# Mutating a minibinder against ClpS

The target is the ATP-dependent Clp protease adapter protein ClpS from Neisseriaceae.

Target sequence: MNNPTTRQDSDTLLQRQETPPLKRYGVFLLNDDYTTMEFVVEVLTEIFMLGEEQAVAVMLLVHHEGKGLCGTYTRDVAQTKQQQVMQRAKAQEFPLQCIVEEV

Starting binder: SRLVEIAREKLEEVRAFLEERGLSDIYDVRFGEVPGILYYLIAARVDGRPYVPAFVLVREDGSVELGRLSRFRADPEQLQLIADFIDRVLRAQ

Predicted structure:
């Protein structure tokens, strides 16, 4: 009894199984009664690279909702952005808080 | 929701006001909303770049509040005229 010849296709090295996508982190500003609207817009334009219109919209959201998303990044970038905000706020003596949350 | 629809519909009247007043060089107005806030952005263009010297908040009762930003200097009397016109057109409904 002959075994049928089978072709082994070895061009599939590995499944397209990938590592899970990198986790994404949102960087948020929190509202307070002392940080000026102008400073928040400055942070959004200079650290988060938002356009002026978008920066004002996010600033208004922070003011009204208490919290606003500035951008979404990998963990290391999000933490760097958070540190940049905290350093700038400290230099101006503003109590602005900036948090990083997985999204 | 009724206020949102009215505010959006009146945007072109606000823009026409800017043209009629001769505020054509650096001012435009754009309607926007985020959860809980309706607003108009007062936009300027300097050297081809957009700036927002001010915004006008629309409160739930239809009244307005002018918020000024100091990143770009703009004539505060002209900003107030724009805010007053917005208040008037919203109250006309």
């Amino acid at each position: 009894m002959n075994n049928p010849t089978t072709r082994q296709d070895s061009d599939t090295l590995l499944q397209r199984q990938e590592t899970p996508p990198l986790k994404r982190y949102g960087v948020f500003l929190l509202n307070d009664d002392y940080t000026t609207m102008e400073f928040v817009v400055e942070v959004l334009t200079e650290i988060f690279m938002l356009g002026e219109e978008q920066a004002v919209a996010v600033m208004l959201l922070v003011h009204h909702e208490g919290k606003g998303l500035c951008g979404t990044y990998t963990r290391d970038v999000a933490q760097t952005k958070q540190q940049q905000v905290m350093q700038r706020a400290k230099a101006q003596e503003f109590p602005l808080q900036c948090i990083v949350e997985e999204v | 929701s009724r206020l949102v629809e009215i505010a959006r519909e009146k945007l072109e009247e606000v823009r026409a006001f800017l043209e009629e007043r001769g505020l054509s060089d650096i001012y435009d107005v754009r309607f926007g909303e985020v959860p809980g806030i309706l607003y108009y952005l007062i936009a300027a263009r300097v050297d081809g770049r957009p700036y927002v010297p001010a915004f006008v908040l629309v409160r739930e009762d239809g009244s307005v509040e002018l918020g000024r930003l100091s990143r770009f200097r703009a004539d505060p009397e002209q900003l107030q005229l724009i805010a007053d016109f917005i208040d008037r057109v919203l109250r006309a409904q």

All structures and outcomes here are computed predictions, and experiments might show something different.

## Trial 1: P35A, F55W, L69F, R71Y

The binder's strand residue Phe55 rests on target Met37, Val56, Met59 and Leu60. In its loops, Pro35 touches target Leu61, Leu69 grazes the surface around target Met37, and Arg71 forms a salt bridge with target Glu52. Would these mutations change predicted binding?

Prediction: Yes, it becomes far weaker, and no reliable pose emerges. Crowding by larger rings or loss of the salt bridge could be responsible. The starting design remains the running best.

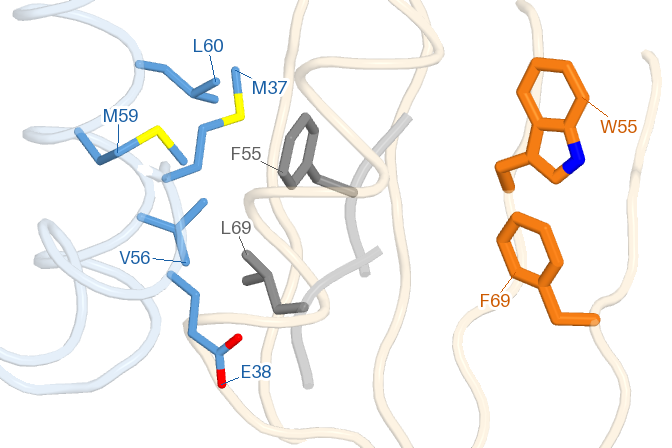
F55W and L69F overlaid on the earlier pose near target Met37, Val56 and Leu60, with old side chains gray, new ones orange and target residues blue. The close-ups each come from a single predicted structure, whose polar contacts are dashed; only those that persist from model to model count as bonds in the text.

## Trial 2: P35E, I37Y, L38A, Y51F

Binder Pro35 meets target Leu61, while Ile37, on the second strand, meets target Leu60 and His64. Binder Leu38 has no lasting contact, and Tyr51 skims target Glu52. Should we expect tighter or looser binding?

Prediction: Much looser, with no dependable placement on the target. The new glutamate may repel target Glu65, or tyrosine may be too bulky at position 37.

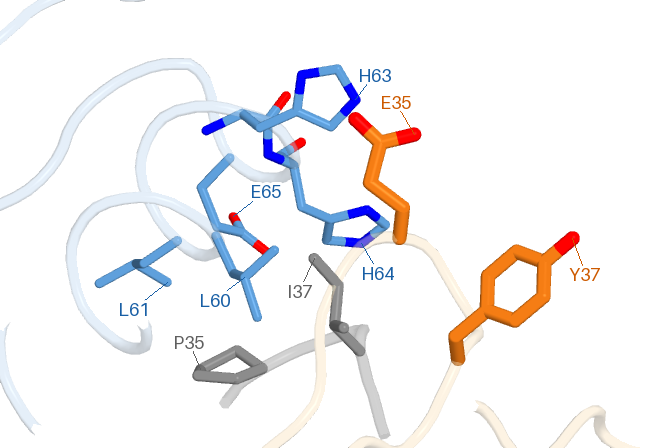
P35E and I37Y overlaid on the earlier pose near target Leu60, Leu61, His64 and Glu65.

## Trial 3: P35V, I37H, Y39F, Y51F

Binder Pro35, Ile37 and Tyr39 together cover target Leu60, Leu61 and His64, while Tyr51 lies near target Glu52. True or false: these mutations strengthen predicted binding.

Prediction: False; it gets far weaker, and the pose is uncertain. Polar histidine may cover target Leu60 poorly, though its effect is not isolated.

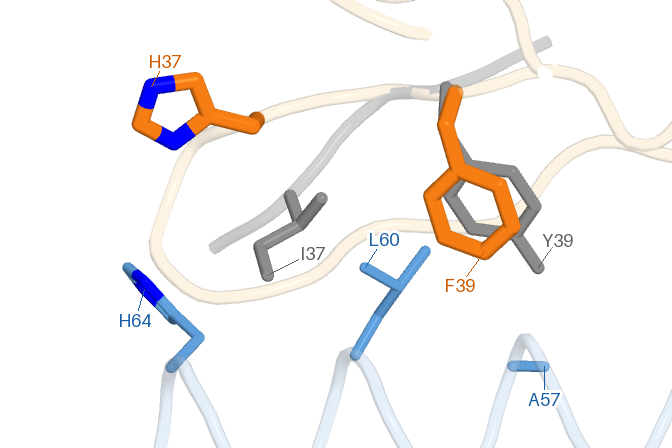
Y39F and I37H overlaid on the earlier pose near target Ala57, Leu60 and His64.

## Trial 4: V34R, Y51K

Val34, on the binder's first strand, lies against target Ala57 and Leu61. Tyr51, on the third, just reaches target Glu52. Do these mutations weaken predicted binding?

Prediction: No, they strengthen it greatly, and both enter the running best.

Neither new side chain makes more than glancing contact. Elsewhere, binder Ile37, Val52 and Leu69 gain packing against target Leu61, Glu53 and Met37 respectively, while binder Pro35 and Phe55 lose some. Added positive charge may suit this glutamate-rich site, but the contacts do not clearly explain so large a gain.

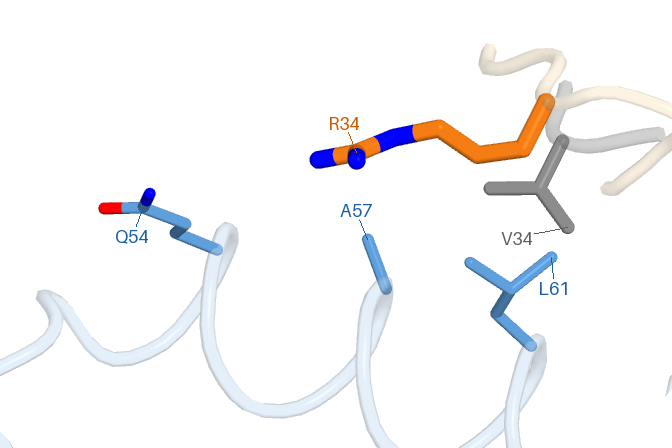
V34R beside target Gln54, Ala57 and Leu61.

## Trial 5: Y39F, L41N

On the binder's second strand, Tyr39 touches target Leu60, and Leu41 touches target Glu53 and Val56. If built, would this variant beat the running best?

Prediction: Probably not; it would fall short. Binder Phe39 spreads over target Val56, Ala57 and Leu60, but Asn41 hardly reaches its neighbors, and binder Ser70 and Arg71 lose contacts with target Glu38. Trading leucine for a polar side chain plausibly sacrifices useful packing.

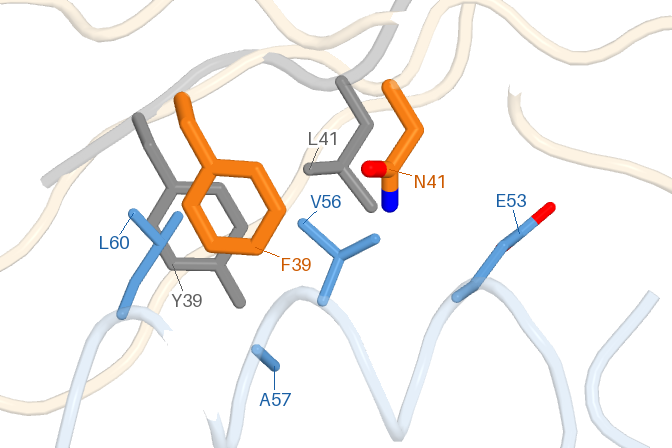
Y39F and L41N beside target Glu53, Val56, Ala57 and Leu60.

## Trial 6: P35Q, I37L, A44M, S70Q

Binder Pro35 now only brushes target Leu61 and Glu65, while Ile37 contacts target Leu60, Leu61 and His64. Binder Ala44 has no stable contact, and loop residue Ser70 hydrogen-bonds to target Glu38. Would this variant bind any differently?

Prediction: Yes, more strongly, and all four mutations join the running best.

Binder Gln35 settles against target Leu61, and Arg34 against target Ala57. Binder Leu37 keeps the same partners, Gln70 retains only the backbone hydrogen bond, and Met44 stays off the interface. Closer packing around target Leu61 may explain the gain, though no single mutation can claim it.

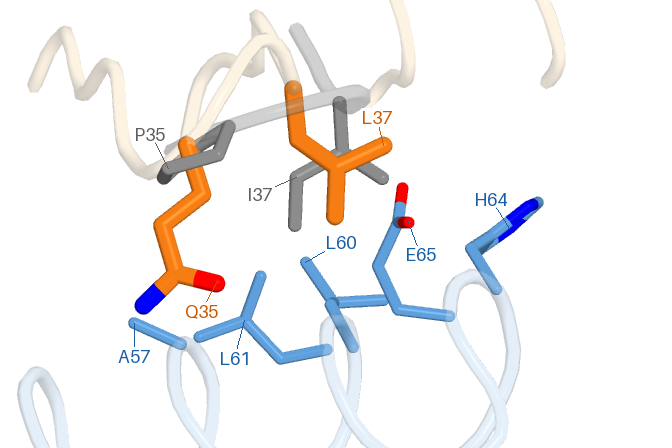
I37L and P35Q beside target Leu60, Leu61, His64 and Glu65.

## Trial 7: R30Q, Y39F, Q70P, R71N

Binder Arg30 and Arg71 form salt bridges with target Glu53 and Glu52 respectively. Binder Tyr39 covers target Ala57 and Leu60, and Gln70 makes a backbone hydrogen bond to target Glu38. Can you tell whether binding would tighten or loosen?

Prediction: It loosens sharply, leaving no trustworthy pose. Likely reasons are that both arginine charges disappear and that proline has no backbone NH to donate.

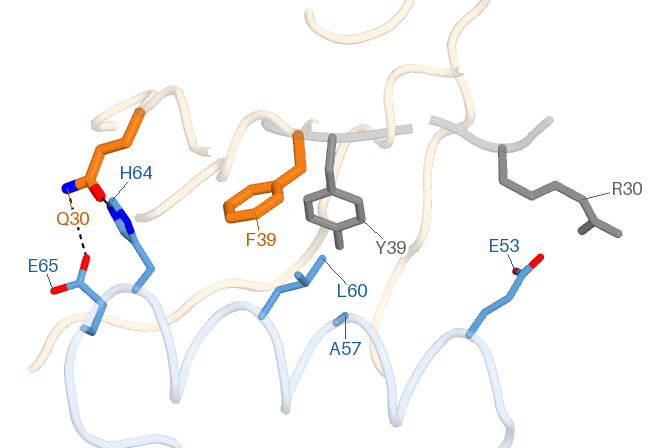
Y39F and R30Q with target Glu53, Ala57 and Leu60.

## Trial 8: F55L, R71K

Binder Phe55 sits on target Met37 and Leu60. Binder Arg71 leans on target Glu38 while pairing with target Glu52. True or false: these mutations improve predicted binding.

Prediction: False; it falls steeply, and no clear pose is found. Hydrophobicity and charge are both preserved, which suggests that the ring's shape, arginine's reach, or both matter.

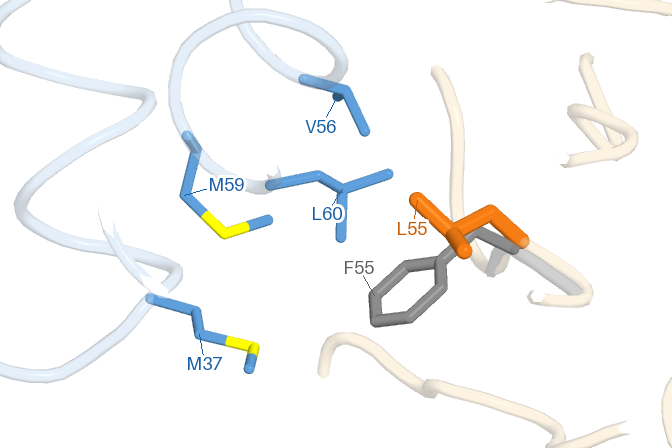
F55L overlaid on the earlier pose near target Met37, Val56, Met59 and Leu60.

## Trial 9: R34M, Q35H, Y39F, F55Y

Binder Arg34 and Gln35 share target Leu61, with Arg34 also on target Ala57. Binder Tyr39 and Phe55 both meet target Leu60. Does this set weaken predicted binding?

Prediction: No, binding looks unaffected, and the running best stays.

Both new rings at 39 and 55 keep their partners, as does binder His35. Binder Met34 holds only target Ala57, and binder Leu37 and Leu57 lose some packing. In this combination, the hydroxyl seems dispensable at 39 and tolerable at 55.

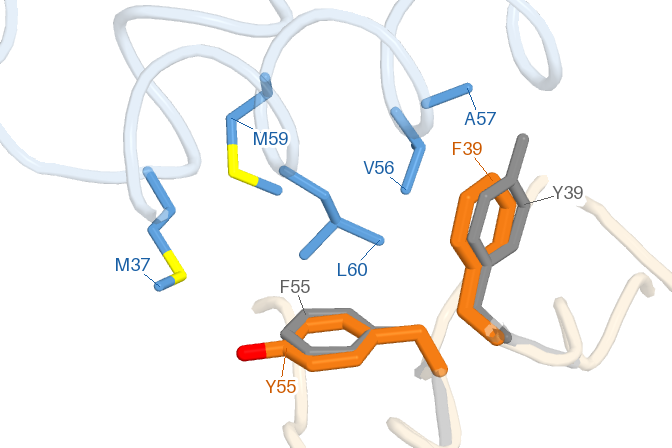
F55Y and Y39F beside target Met37, Ala57 and Leu60.

## Trial 10: R30E, L41Y

Binder Arg30, on the first strand, pairs with target Glu53, which binder Leu41 also touches. Would this variant, once made, outdo the running best?

Prediction: Probably not; it would fall far short. Binder Tyr41 hydrogen-bonds to the backbone of target Glu53 and reaches target Val56, but Glu30 makes scant contact, and binder Val52 loses its backbone hydrogen bond to target Glu52. Repulsion between glutamates is a likely cause, perhaps compounded by tyrosine's bulk.

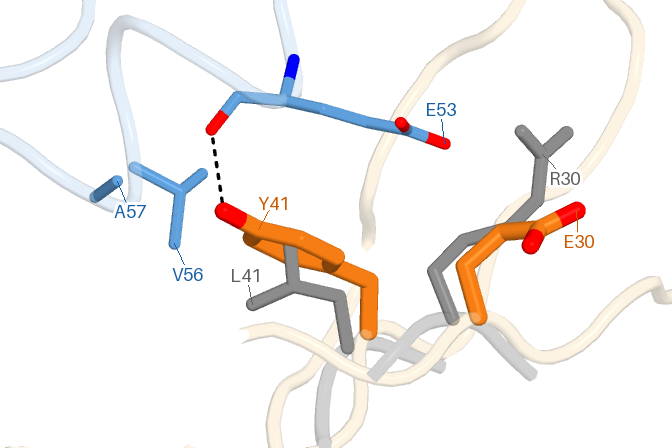
L41Y and R30E beside target Glu53, Val56 and Ala57.

## Trial 11: R30Q, L37F, P50K, V52I

Binder Arg30 pairs with target Glu53, and Leu37 spans target Leu60, Leu61 and His64. Binder Pro50 skims target Glu52, while loop residue Val52 nestles among target Glu52, Glu53 and Val56. Would these mutations alter predicted binding?

Prediction: Yes, it weakens. Binder Lys50 takes over the salt bridge to target Glu53, to which Gln30 hydrogen-bonds. However, binder Ile52 loses that glutamate, and binder positions 34, 35 and 37 all lose their packing against target Leu61. Uncovering this leucine may be the main cost.

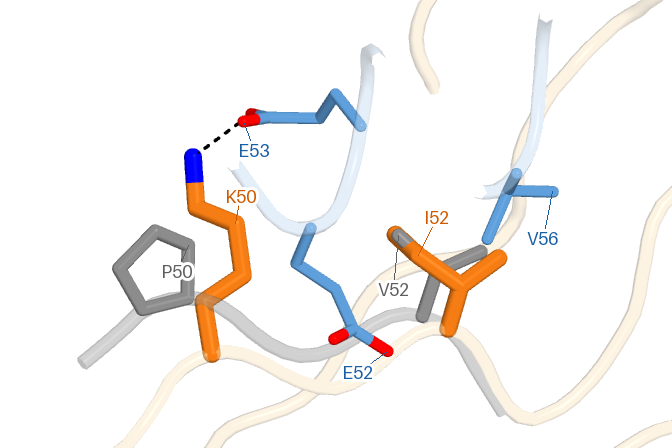
V52I and P50K beside target Glu52, Glu53 and Val56.

## Trial 12: R30K, K51Q, F55M, L69F

Binder Arg30 bridges to target Glu53, and Lys51 grazes target Glu52. Binder Phe55 covers target Met37 and Leu60, and Leu69 covers target Met37, Val56 and Met59. Would you expect a tighter or a looser complex?

Prediction: Far looser. Binder Lys30 keeps the salt bridge and Phe69 keeps its partners, but Met55 trades target Met37 for Val56, and binder Val52 loses its backbone hydrogen bond. The missing ring at 55 may contribute, although so much contact survives that the size of the drop is unexplained.

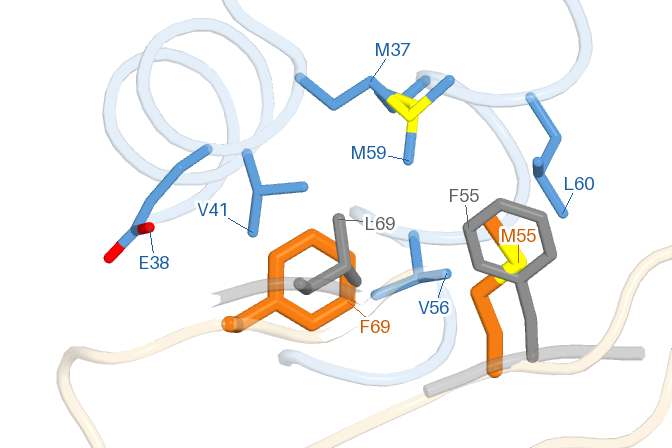
L69F and F55M beside target Met37, Val56, Met59 and Leu60.

## Trial 13: R34H, L69K

Binder Arg34 lies across target Ala57 and Leu61, and Leu69 across target Met37, Val56 and Met59. True or false: this pair strengthens predicted binding.

Prediction: False; it is much weaker, with no credible pose. Burying lysine's charge among nonpolar side chains is the likeliest problem, though binder His34 may contribute.

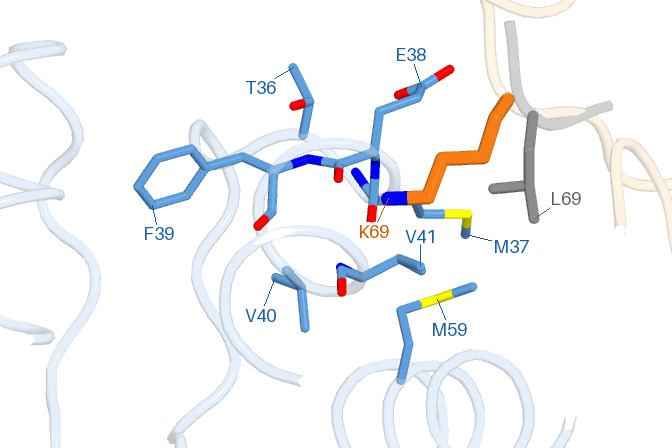
L69K overlaid on the earlier pose near target Met37, Glu38, Val41 and Met59.

## Trial 14: K51R, V52F

Binder Lys51 lightly touches target Glu52. Binder Val52 makes a backbone hydrogen bond to that glutamate and fits against it and target Glu53 and Val56. Do these mutations weaken predicted binding?

Prediction: Yes, they do. Binder Arg51 gains a salt bridge to target Glu52, but Phe52 loses target Val56, and binder Arg30 and Leu57 lose some packing. The ring may be too large for valine's space.

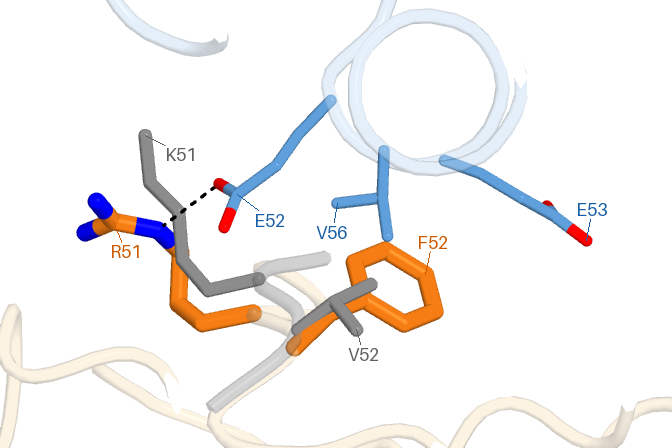
V52F and K51R beside target Glu52, Glu53 and Val56.

## Trial 15: R34V, L57R

Binder Arg34 contacts target Ala57 and Leu61, while Leu57, on the fourth strand, contacts target Leu60 and His64. If built, would this variant surpass the running best?

Prediction: Probably not; it would bind less well. Binder Val34 keeps only target Leu61. Binder Arg57 hydrogen-bonds to target His64 but leaves target Leu60, and the new bond may not repay that lost nonpolar cover.

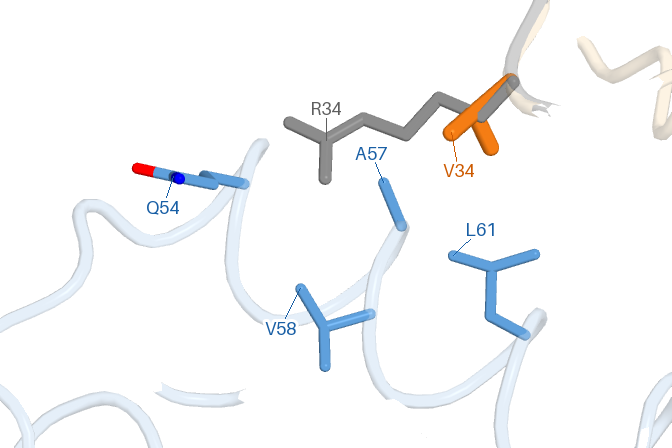
R34V beside target Gln54, Ala57, Val58 and Leu61.

## Trial 16: R34V, A43V

Binder Arg34 rests on target Ala57 and Leu61, and Ala43, on the second strand, has no consistent contact. Would this pair change predicted binding?

Prediction: Essentially no, so the running best stays. Binder Val34 touches target Leu61, which binder Leu37 releases, and Val43 grazes target Glu53. Arginine thus seems dispensable at 34. Unless A43V compensates, this points to L57R for the loss in trial 15 and to Y51K for the gain in trial 4.

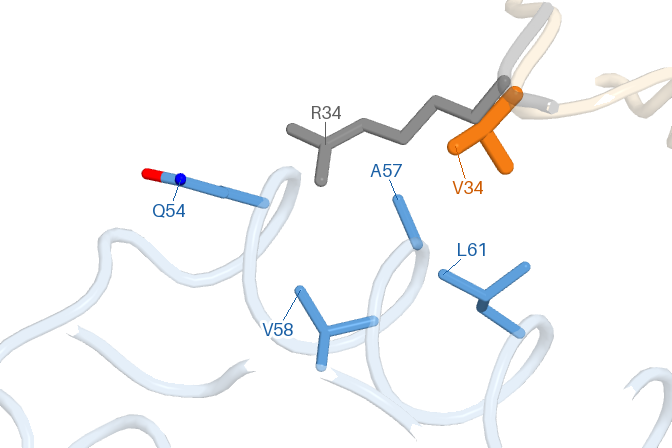
R34V near target Gln54, Ala57, Val58 and Leu61.

## The final design

The overall best comes from trial 6. It carries V34R, P35Q, I37L, A44M, Y51K and S70Q, and is predicted to bind far better than the starting design, in a well-defined pose.

Final binder: SRLVEIAREKLEEVRAFLEERGLSDIYDVRFGERQGLLYYLIAMRVDGRPKVPAFVLVREDGSVELGRLQRFRADPEQLQLIADFIDRVLRAQ

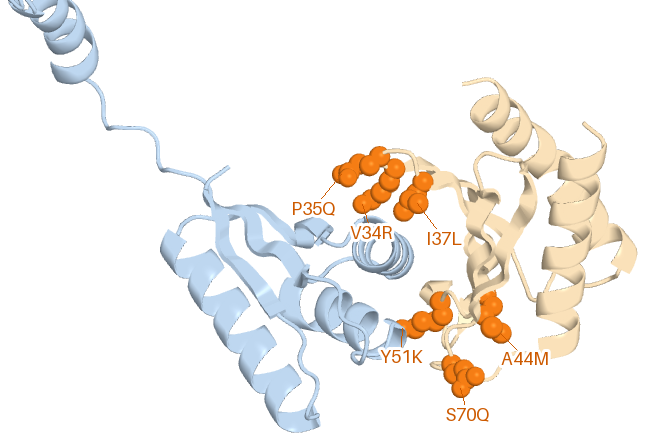
The final complex, with the target pale blue, the binder pale orange and side chains that differ from the start as orange spheres.

## What does ClpS want from a binder?

The predictions favor close nonpolar cover over the target's helical patch of Met37, Val56, Ala57, Met59, Leu60 and Leu61. On the binder, that means leucines at 37, 41, 57 and 69, a compact valine at 52, and phenylalanine or tyrosine at 39 and 55. Binder Gln35 helps cover target Leu61, while position 34 appears permissive.

At the acidic rim, they favor binder Arg30 against target Glu53, binder Arg71 and Lys51 near target Glu52, and backbone hydrogen bonds from binder positions 52 and 70 to target Glu52 and Glu38.

They disfavor a negative charge at binder position 30, polar or charged replacements for the interface leucines, rings at 37, 52 or 69, loss of the ring at 55, and proline at 70. New polar contacts repeatedly fail to rescue variants that give up packing. Because every trial combines mutations, each of these preferences remains an inference.